Binder design against a YbjN domain-containing protein

The binder covered a broad surface of its target, a YbjN domain-containing protein: strands bearing aromatic and aliphatic side chains, a neighboring group of helices, and charged loops around them. The starting design was a 70-residue minibinder with three helices.

Target sequence: MASNPAREAATEAITEAVAEAGLDMEVPREGSFLVTIPGTAKLKTLVWLEVGPHSLTLTSFFCRQPDENHGVFYRWLMQRSADMFGMAFTADEVGDVYLRGRLPLSGVTPEEVDRLLGCVLTYTDENFNAALERGFASAIRKEWAWRTERGHDTRNLRAFAHLAEQPE

Starting binder sequence: MTEWEKKKFEETIKKLEEELEEVIEKGEEDSKLGKDLEMKLYMIKAALKSDDDDDYDLDGIIEFNNDERE

Predicted starting complex, target first:
């Protein structure tokens, strides 16, 4: 176990920033932190922070691989990433989408951690509905139809009401 | 979270657990792949924790599939 001052300072900065923001945090294993951030479009944003030997890595699950429209979906996410601070939408080996970022340990301060957490929340909330519309339109239409046929609540689908009026 | 949304996440968990099992059998749990699998499992399980005053969490919505309601 190699303890070094930069890793210790990063851990302290994460703990301070999360506490100051009033956010829930778990420590799944030494050097790893799971932060839960409430949002609006995506109601729960989970951010995994990993303190490595040289860098802090940020990973946040965004959505699973799309059902359809794969080329448009991934191209759009790549285009959104161009203007993002410190992170980008990425696809893993099965096509699931994560926000990921990295910064050197020397840049890890409470202020920068707070900024990165705010960015994850903002970028997730701003893009979640548009991503779902592009990659899951058919599933959303089927769910809307299924719920309305049975008199079930469609509140969480309201952002997609325009899809219910469009033929496929 | 609806029953079919929960089932989709549970299928993902099962698949990730099978992959992690293979990595562990090879003695590679501390590899990049092993650590990534553990991270993904932890996050998805955390997303499924029942604190269900949020029945309408859109994370679950992208997992729905009408075929599972027959």
């Amino acid at each position: 176990m190699a303890s070094n001052p930069a890793r210790e300072a990063a851990t302290e900065a994460i703990t301070e920033a999360v506490a100051e923001a009033g956010l829930d945090m778990e420590v799944p294993r030494e050097g790893s932190f799971l932060v839960t951030i409430p949002g609006t479009a995506k109601l729960k944003t989970l951010v995994w922070l990993e303190v490595g030997p040289h860098s802090l890595t940020l990973t946040s699950f965004f959505c699973r691989q799309p059902d359809e429209n794969h080329g448009v979906f991934y191209r759009w996410l790549m285009q959104r990433s161009a203007d993002m601070f410190g992170m980008a939408f990425t696809a893993d080996e099965v096509g699931d989408v994560y926000l990921r970022g990295r910064l050197p340990l020397s840049g890890v301060t409470p202020e920068e951690v707070d900024r990165l957490l705010g960015c994850v929340l903002t970028y997730t909330d701003e893009n979640f509905n548009a991503a779902l519309e592009r990659g899951f339109a058919s599933a959303i239409r089927k769910e809307w139809a299924w719920r309305t046929e049975r008199g079930h609540d469609t509140r969480n689908l309201r952002a997609f009401a325009h899809l219910a009026e469009q033929p496929e | 979270m609806t029953e079919w949304e929960k089932k989709k996440f549970e299928e993902t968990i099962k698949k990730l657990e099978e992959e992690l099992e293979e990595v562990i059998e090879k003695g590679e749990e501390d590899s990049k792949l092993g650590k990534d699998l553990e991270m993904k499992l932890y996050m998805i399980k955390a997303a499924l924790k029942s604190d269900d005053d949020d029945d309408y969490d859109l994370d679950g919505i992208i997992e729905f599939n009408n075929d599972e309601r027959e």

All structures and binding changes were computed predictions for each variant, not measurements. Mutations always refer to the binder.

Candidate 1. L33Y and M43D changed helix 2, where Leu33 had no lasting contact and Met43 lay against target Leu34, Trp48 and Tyr98. The predicted binding verdict was a large loss. No reliable bound arrangement emerged, possibly because burying a charged aspartate among hydrophobic side chains was too costly.

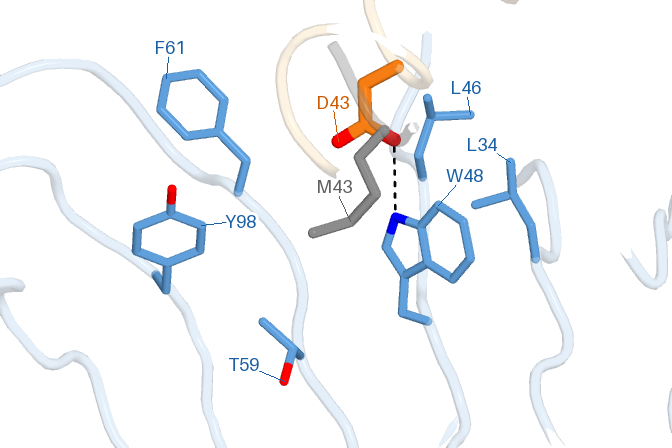
M43D near target Leu34, Trp48 and Tyr98, with the old side chain gray, the new one orange and target residues blue. Throughout, dashed lines are the polar contacts of just the one model drawn; the description keeps to bonds found in a majority of the models.

Candidate 2. K49R changed a helix 2 lysine that grazed target Glu26 and Lys44. In the tail, F64H and R69K replaced residues touching target Ile140 and Trp146, respectively, and both touching Glu143. Predicted recognition about equaled that of the starting design. The binder shifted and Arg49 formed a salt bridge with target Glu26, perhaps offsetting the loss of contact at both tail positions.

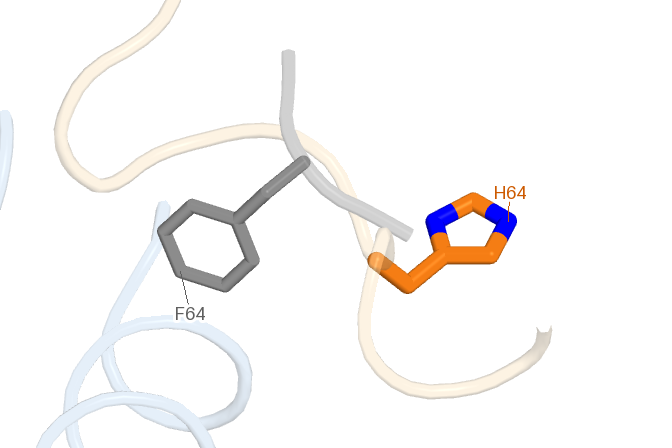
F64H, with the old binder laid onto the new pose and no target residue close enough to draw.

Candidate 3. A46V enlarged a helix 2 alanine near target Leu34, Lys44 and Leu46, while Y56D replaced a loop tyrosine resting on target Asp153 and Asn156. This binder was predicted to hold about as tightly as before. In a shifted pose, Val46 met target Leu34 and Leu46, and Asp56 made a backbone hydrogen bond with target Asn156. These gains may have balanced the lost ring.

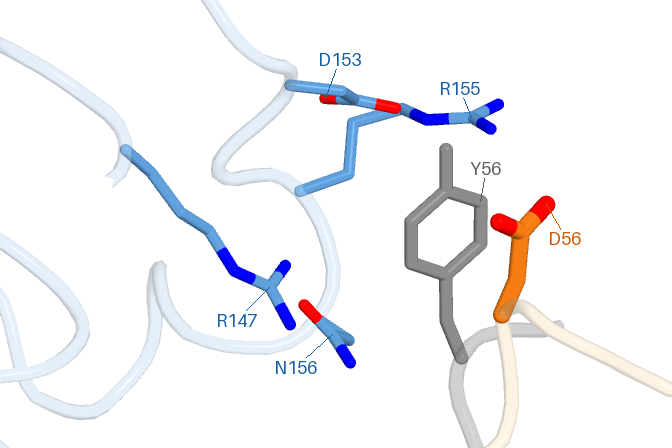
Y56D near target Arg147, Asp153 and Asn156.

Candidate 4. W4Y, M39E, Y56T and I62Y came together. Trp4 had no stable partner, Met39 touched target Trp48 and Thr59, Tyr56 touched target Asp153 and Asn156, and Ile62 in helix 3 met target Arg64, Leu132 and Phe136. Predicted binding worsened. Although the pose moved, Glu39 and Tyr62 retained those partners, whereas Thr56 lost contact. A charge beside target Trp48 or extra bulk at position 62 may have hurt.

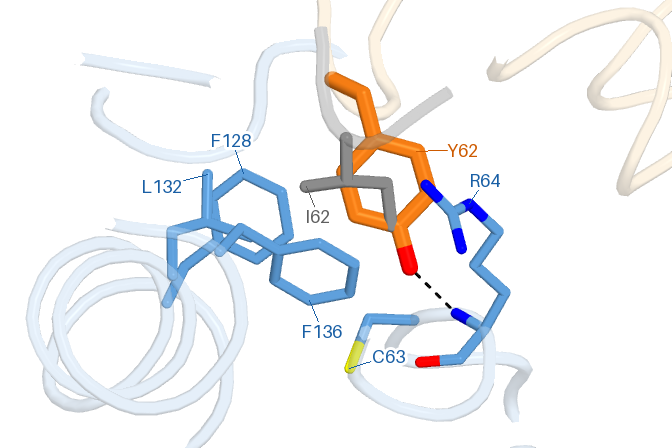
I62Y near target Cys63, Arg64, Leu132 and Phe136.

Candidate 5. K40V and A47V altered helix 2. Lys40 had formed salt bridges with target Asp92 and Glu93 and leaned on Tyr98, while Ala47 grazed target Lys44 and Leu46. Modelled recognition was poorer than in the best design so far. The binder shifted and both valines made only slight contact, so apparently nothing compensated for the lost charge pairs.

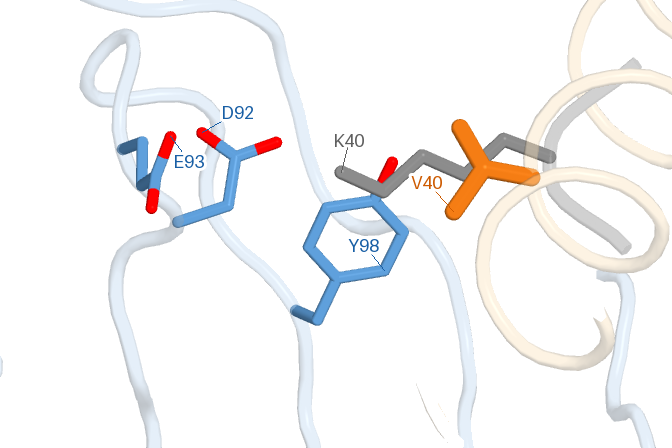
K40V near target Asp92, Glu93 and Tyr98.

Candidate 6. D57Y replaced an unengaged helix 3 aspartate, and R69T removed the arginine touching target Glu143 and Trp146. This binder was expected to hold much like the best design so far. In the altered pose, Tyr57 brushed target Arg147 and Asn156, and Thr69 lost contact, suggesting that the arginine had contributed little.

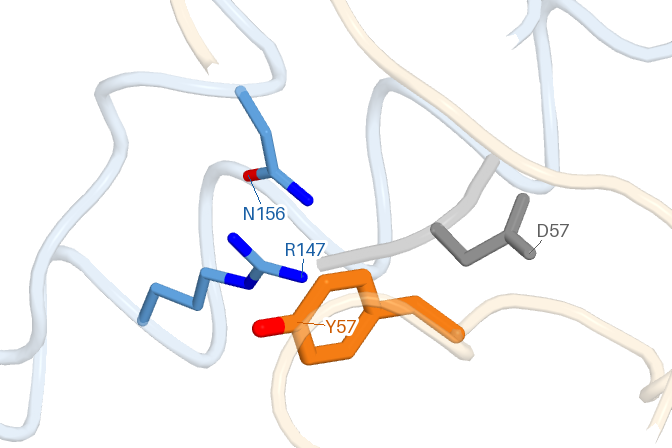
D57Y near target Arg147 and Asn156, with the old binder laid onto the new pose.

Candidate 7. L33R, A46L, D59A and I62L were combined. Leu33 and Ala46 had little or no contact, Asp59 paired with target Lys42, and Ile62 lay against target Arg64, Leu132 and Phe136. The computed verdict was weaker binding. The pose shifted, Ala59 had no partner, and Leu62 kept only a backbone hydrogen bond to target Arg64. A loosened helix 3 was a plausible cause.

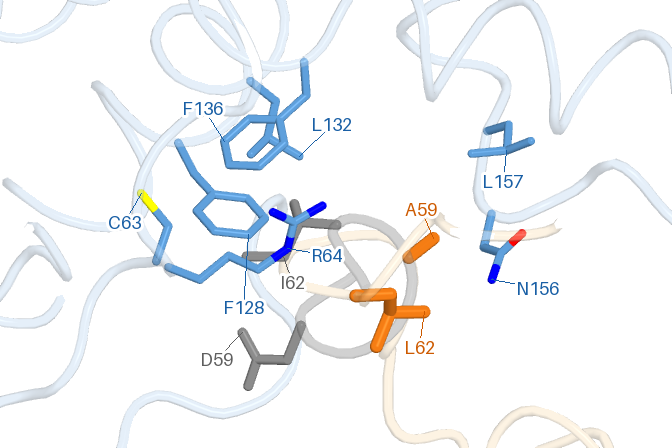
I62L and D59A with target Arg64, Phe128, Leu132 and Phe136.

Candidate 8. Y42H, D57V, I62V and N65D were made, still on the starting design. Tyr42 in helix 2 had hydrogen-bonded to target Glu26 and covered Pro28, Leu34 and Trp48. Ile62 touched target Arg64, Leu132 and Phe136, while Asp57 and Asn65 were unengaged. Predicted recognition improved, and all four mutations were carried forward. His42 retained target Pro28 and Trp48, Val57 reached target Asn156, and Val62 and Asp65 lacked stable partners. The binder may have shifted into a better fit, but the contacts alone did not explain the gain.

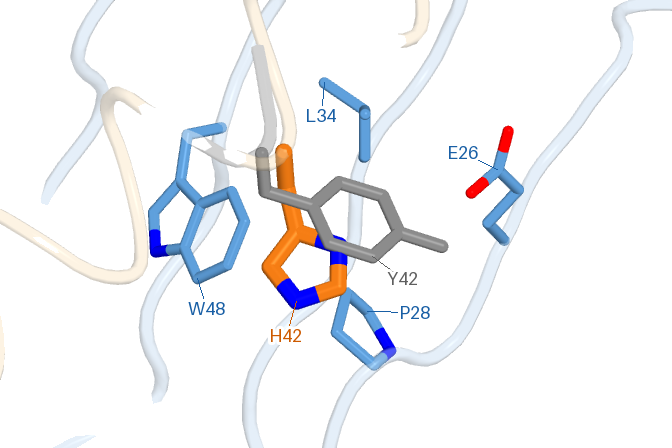
Y42H near target Glu26, Pro28, Leu34 and Trp48.

Candidate 9. E38F replaced a helix 2 glutamate paired with target Arg29, and A47M lengthened the alanine near target Lys44 and Leu46. This binder was predicted to hold more tightly, and both mutations were kept. Phe38 covered target Pro28, Arg29 and Trp48, while Met47 settled against target Lys44 and Leu46. Burying more nonpolar surface probably outweighed the lost salt bridge.

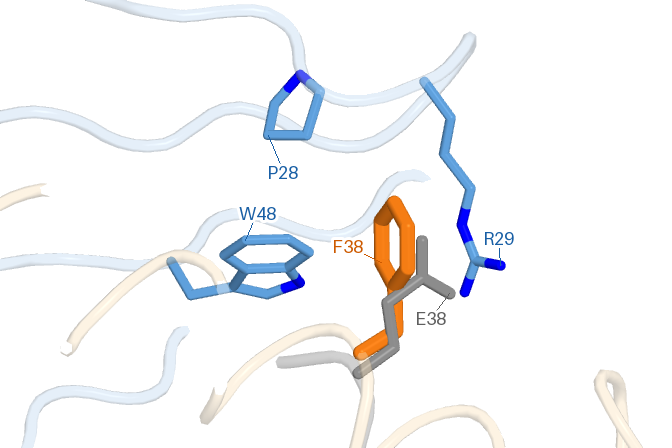
E38F near target Pro28, Arg29 and Trp48.

Candidate 10. F38L, A46D and S50A changed the ring over target Pro28, Arg29 and Trp48, the alanine on target Leu46, and a loop serine near target Lys44. Predicted binding worsened. Leu38 missed target Pro28, and Asp46 gained a salt bridge with target Lys44 but sat close to the negative Glu26. Lost packing and charge repulsion could both have contributed.

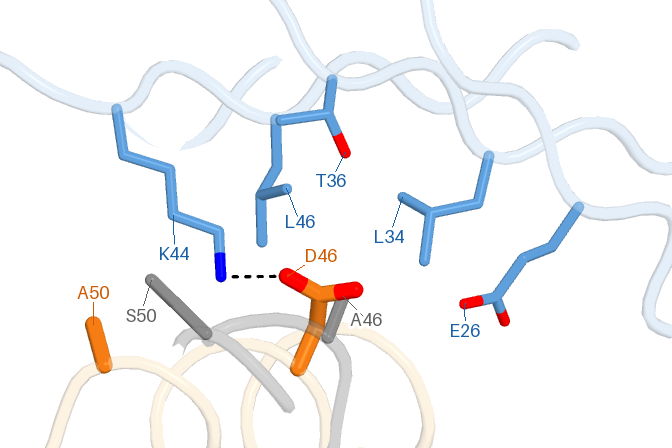
A46D and S50A with target Glu26, Lys44 and Leu46.

Candidate 11. K14A changed a helix 1 lysine with no stable contact, and F64I changed a tail residue now held to target Arg64 through a backbone hydrogen bond. Computed recognition roughly matched that of the best design so far. Ala14 remained unengaged and Ile64 kept the bond, which presumably needed no particular side chain.

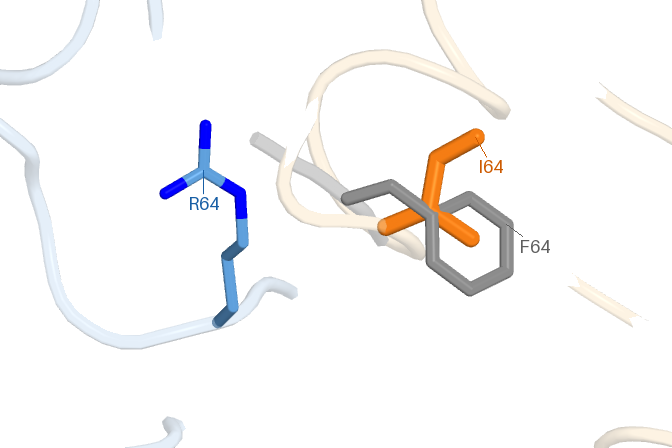
F64I beside target Arg64.

Candidate 12. K40M removed the lysine paired with target Asp92, and V57A trimmed the valine against target Glu143 and Arg147. This binder was expected to hold about equally well. Met40 grazed target Tyr98, while Ala57 touched target Leu43 and made a backbone hydrogen bond with Arg147. Either the salt bridge was dispensable here or these contacts may have compensated.

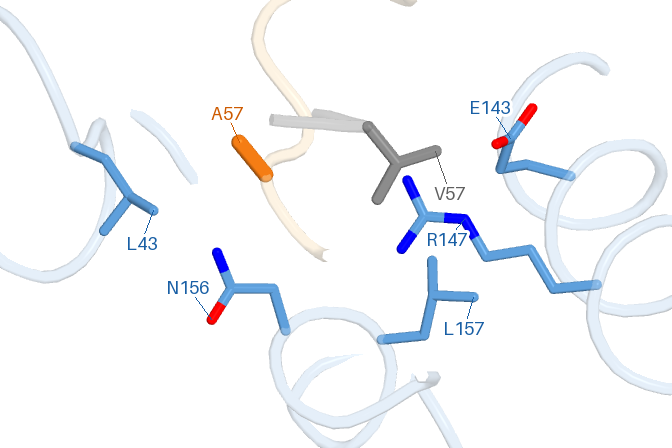
V57A near target Leu43, Glu143 and Arg147.

Candidate 13. M39I changed the methionine on target Trp48 and Thr59. D55Y replaced a loop aspartate that paired with target Arg147 and hydrogen-bonded to Asn156. The modelled verdict was weaker binding. Ile39 retained only target Trp48, and Tyr55 merely brushed target Leu43 and Asn156. The loss of the polar network, of methionine's reach, or of both was the likely cause.

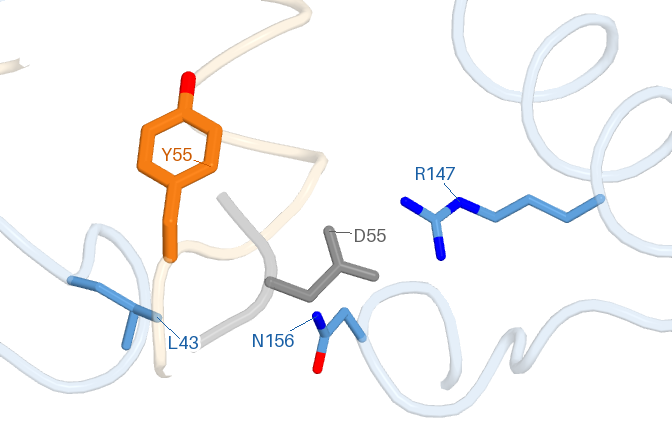
D55Y near target Leu43, Arg147 and Asn156.

Candidate 14. D54E lengthened a loop aspartate grazing target Leu43, and E63A shortened a helix 3 glutamate lying on target Phe61. Predicted recognition improved over the best design so far, and both were kept. Neither new residue made much contact, but binder Ser50 gained a hydrogen bond to target Lys44 and binder Val57 met target Asn156. Removing a charge from an aromatic surface may have helped.

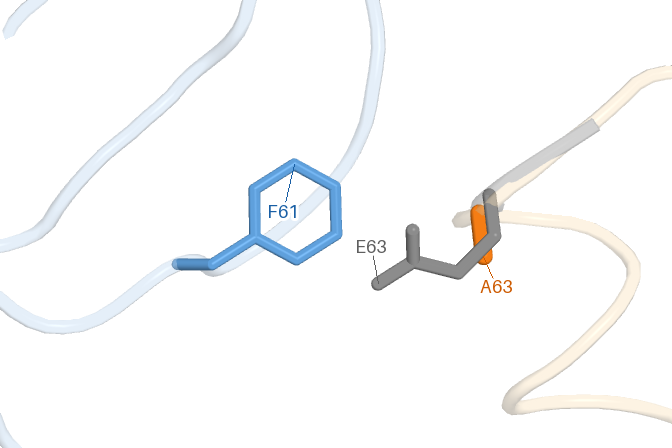
E63A beside target Phe61.

Candidate 15. H42A removed the ring on target Pro28 and Trp48, and F64Y changed a residue now only brushing target Arg64. This binder was predicted to hold much like the best design so far. Ala42 still touched target Trp48, and Tyr64 made a backbone hydrogen bond with target Arg64, suggesting that position 42 did not require a ring.

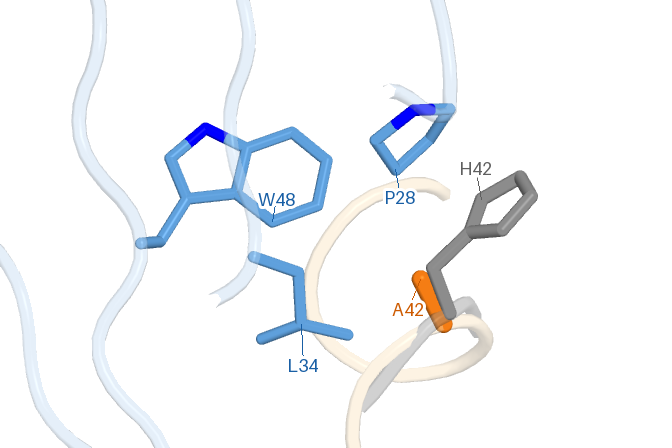
H42A near target Pro28, Leu34 and Trp48.

Candidate 16. S50I, G60T and F64I replaced the serine bonded to target Lys44, an unengaged helix 3 glycine, and the phenylalanine near target Arg64. Predicted binding improved, and all three were carried forward. Ile50 lost the hydrogen bond, Thr60 had no partner, and Ile64 made a backbone hydrogen bond with target Arg64. Binder Met47 also reached target Phe61. Since F64I had brought no gain in candidate 11, replacing a flexible glycine may have mattered, though the contacts left the cause unclear.

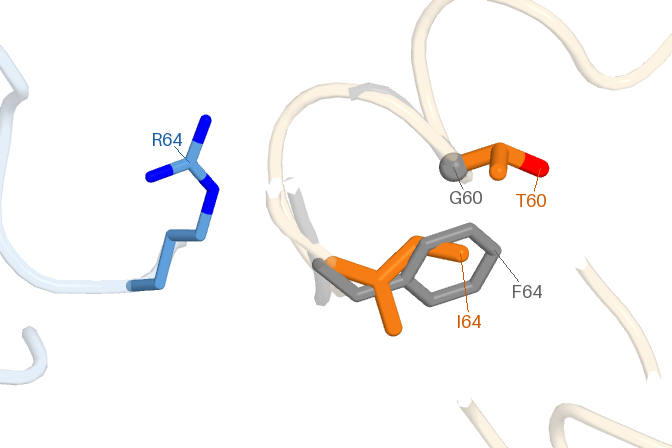
F64I and G60T with target Arg64.

Candidate 17. K40F, A63K, N66E and R69Y came together. Lys40 had paired with target Asp92 and Glu93, Ala63 grazed target Phe61 and Arg64, and Asn66 and Arg69 both engaged target Glu143. Predicted recognition was far poorer than in the best design so far. In a shifted pose, Phe40 kept only target Tyr98, Lys63 touched target Asp96, and Glu66 and Tyr69 made little or no contact. Losing polar contacts in two regions at once probably contributed.

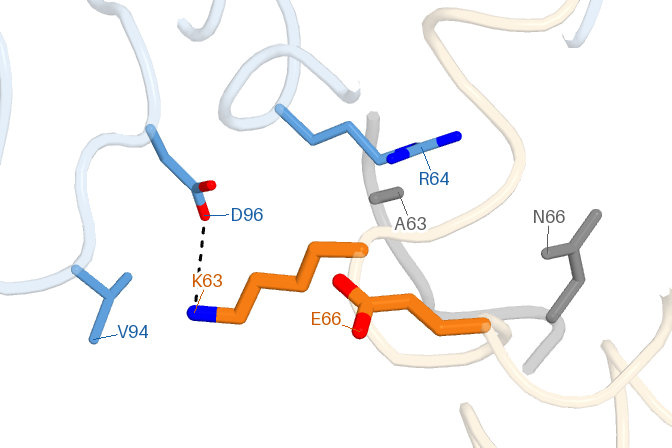
A63K and N66E with target Arg64, Val94 and Asp96, the old binder laid onto the new pose.

The best design overall was candidate 16, predicted to bind far better than the start. It carried E38F, Y42H, A47M, S50I, D54E, D57V, G60T, I62V, E63A, F64I and N65D.

Final binder sequence: MTEWEKKKFEETIKKLEEELEEVIEKGEEDSKLGKDLFMKLHMIKAMLKIDDDEDYVLDTIVAIDNDERE

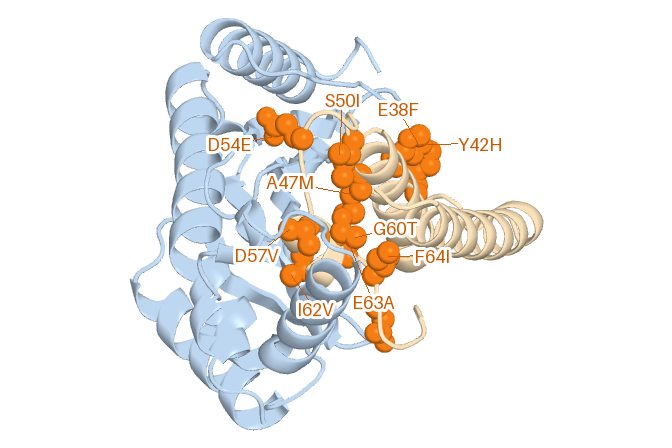
The final complex, with the target pale blue, the binder pale orange and side chains that differ from the start as orange spheres.

The predictions favored two hydrophobic contact areas. On binder helix 2, an aromatic Phe38 and flexible Met39, Met43 and Met47 covered target Pro28, Leu46, Trp48 and Phe61, with a small residue at binder position 46. On helix 3, aliphatic Val57, Leu58, Ile61 and Val62 ended up against target Phe128, Leu132, Phe136, Ile140 and Leu157. Around these areas, the favored design had complementary charges: binder Lys40 toward target Asp92 and Glu93, and binder Asp55 toward target Arg147. Binder positions 42 and 64 tolerated varied side chains.

The predictions disfavored candidates with acids at binder positions 39, 43 or 46, leucine or tyrosine at 62, or several polar contacts removed together. Because every candidate combined mutations, these preferences at individual positions remained inferences.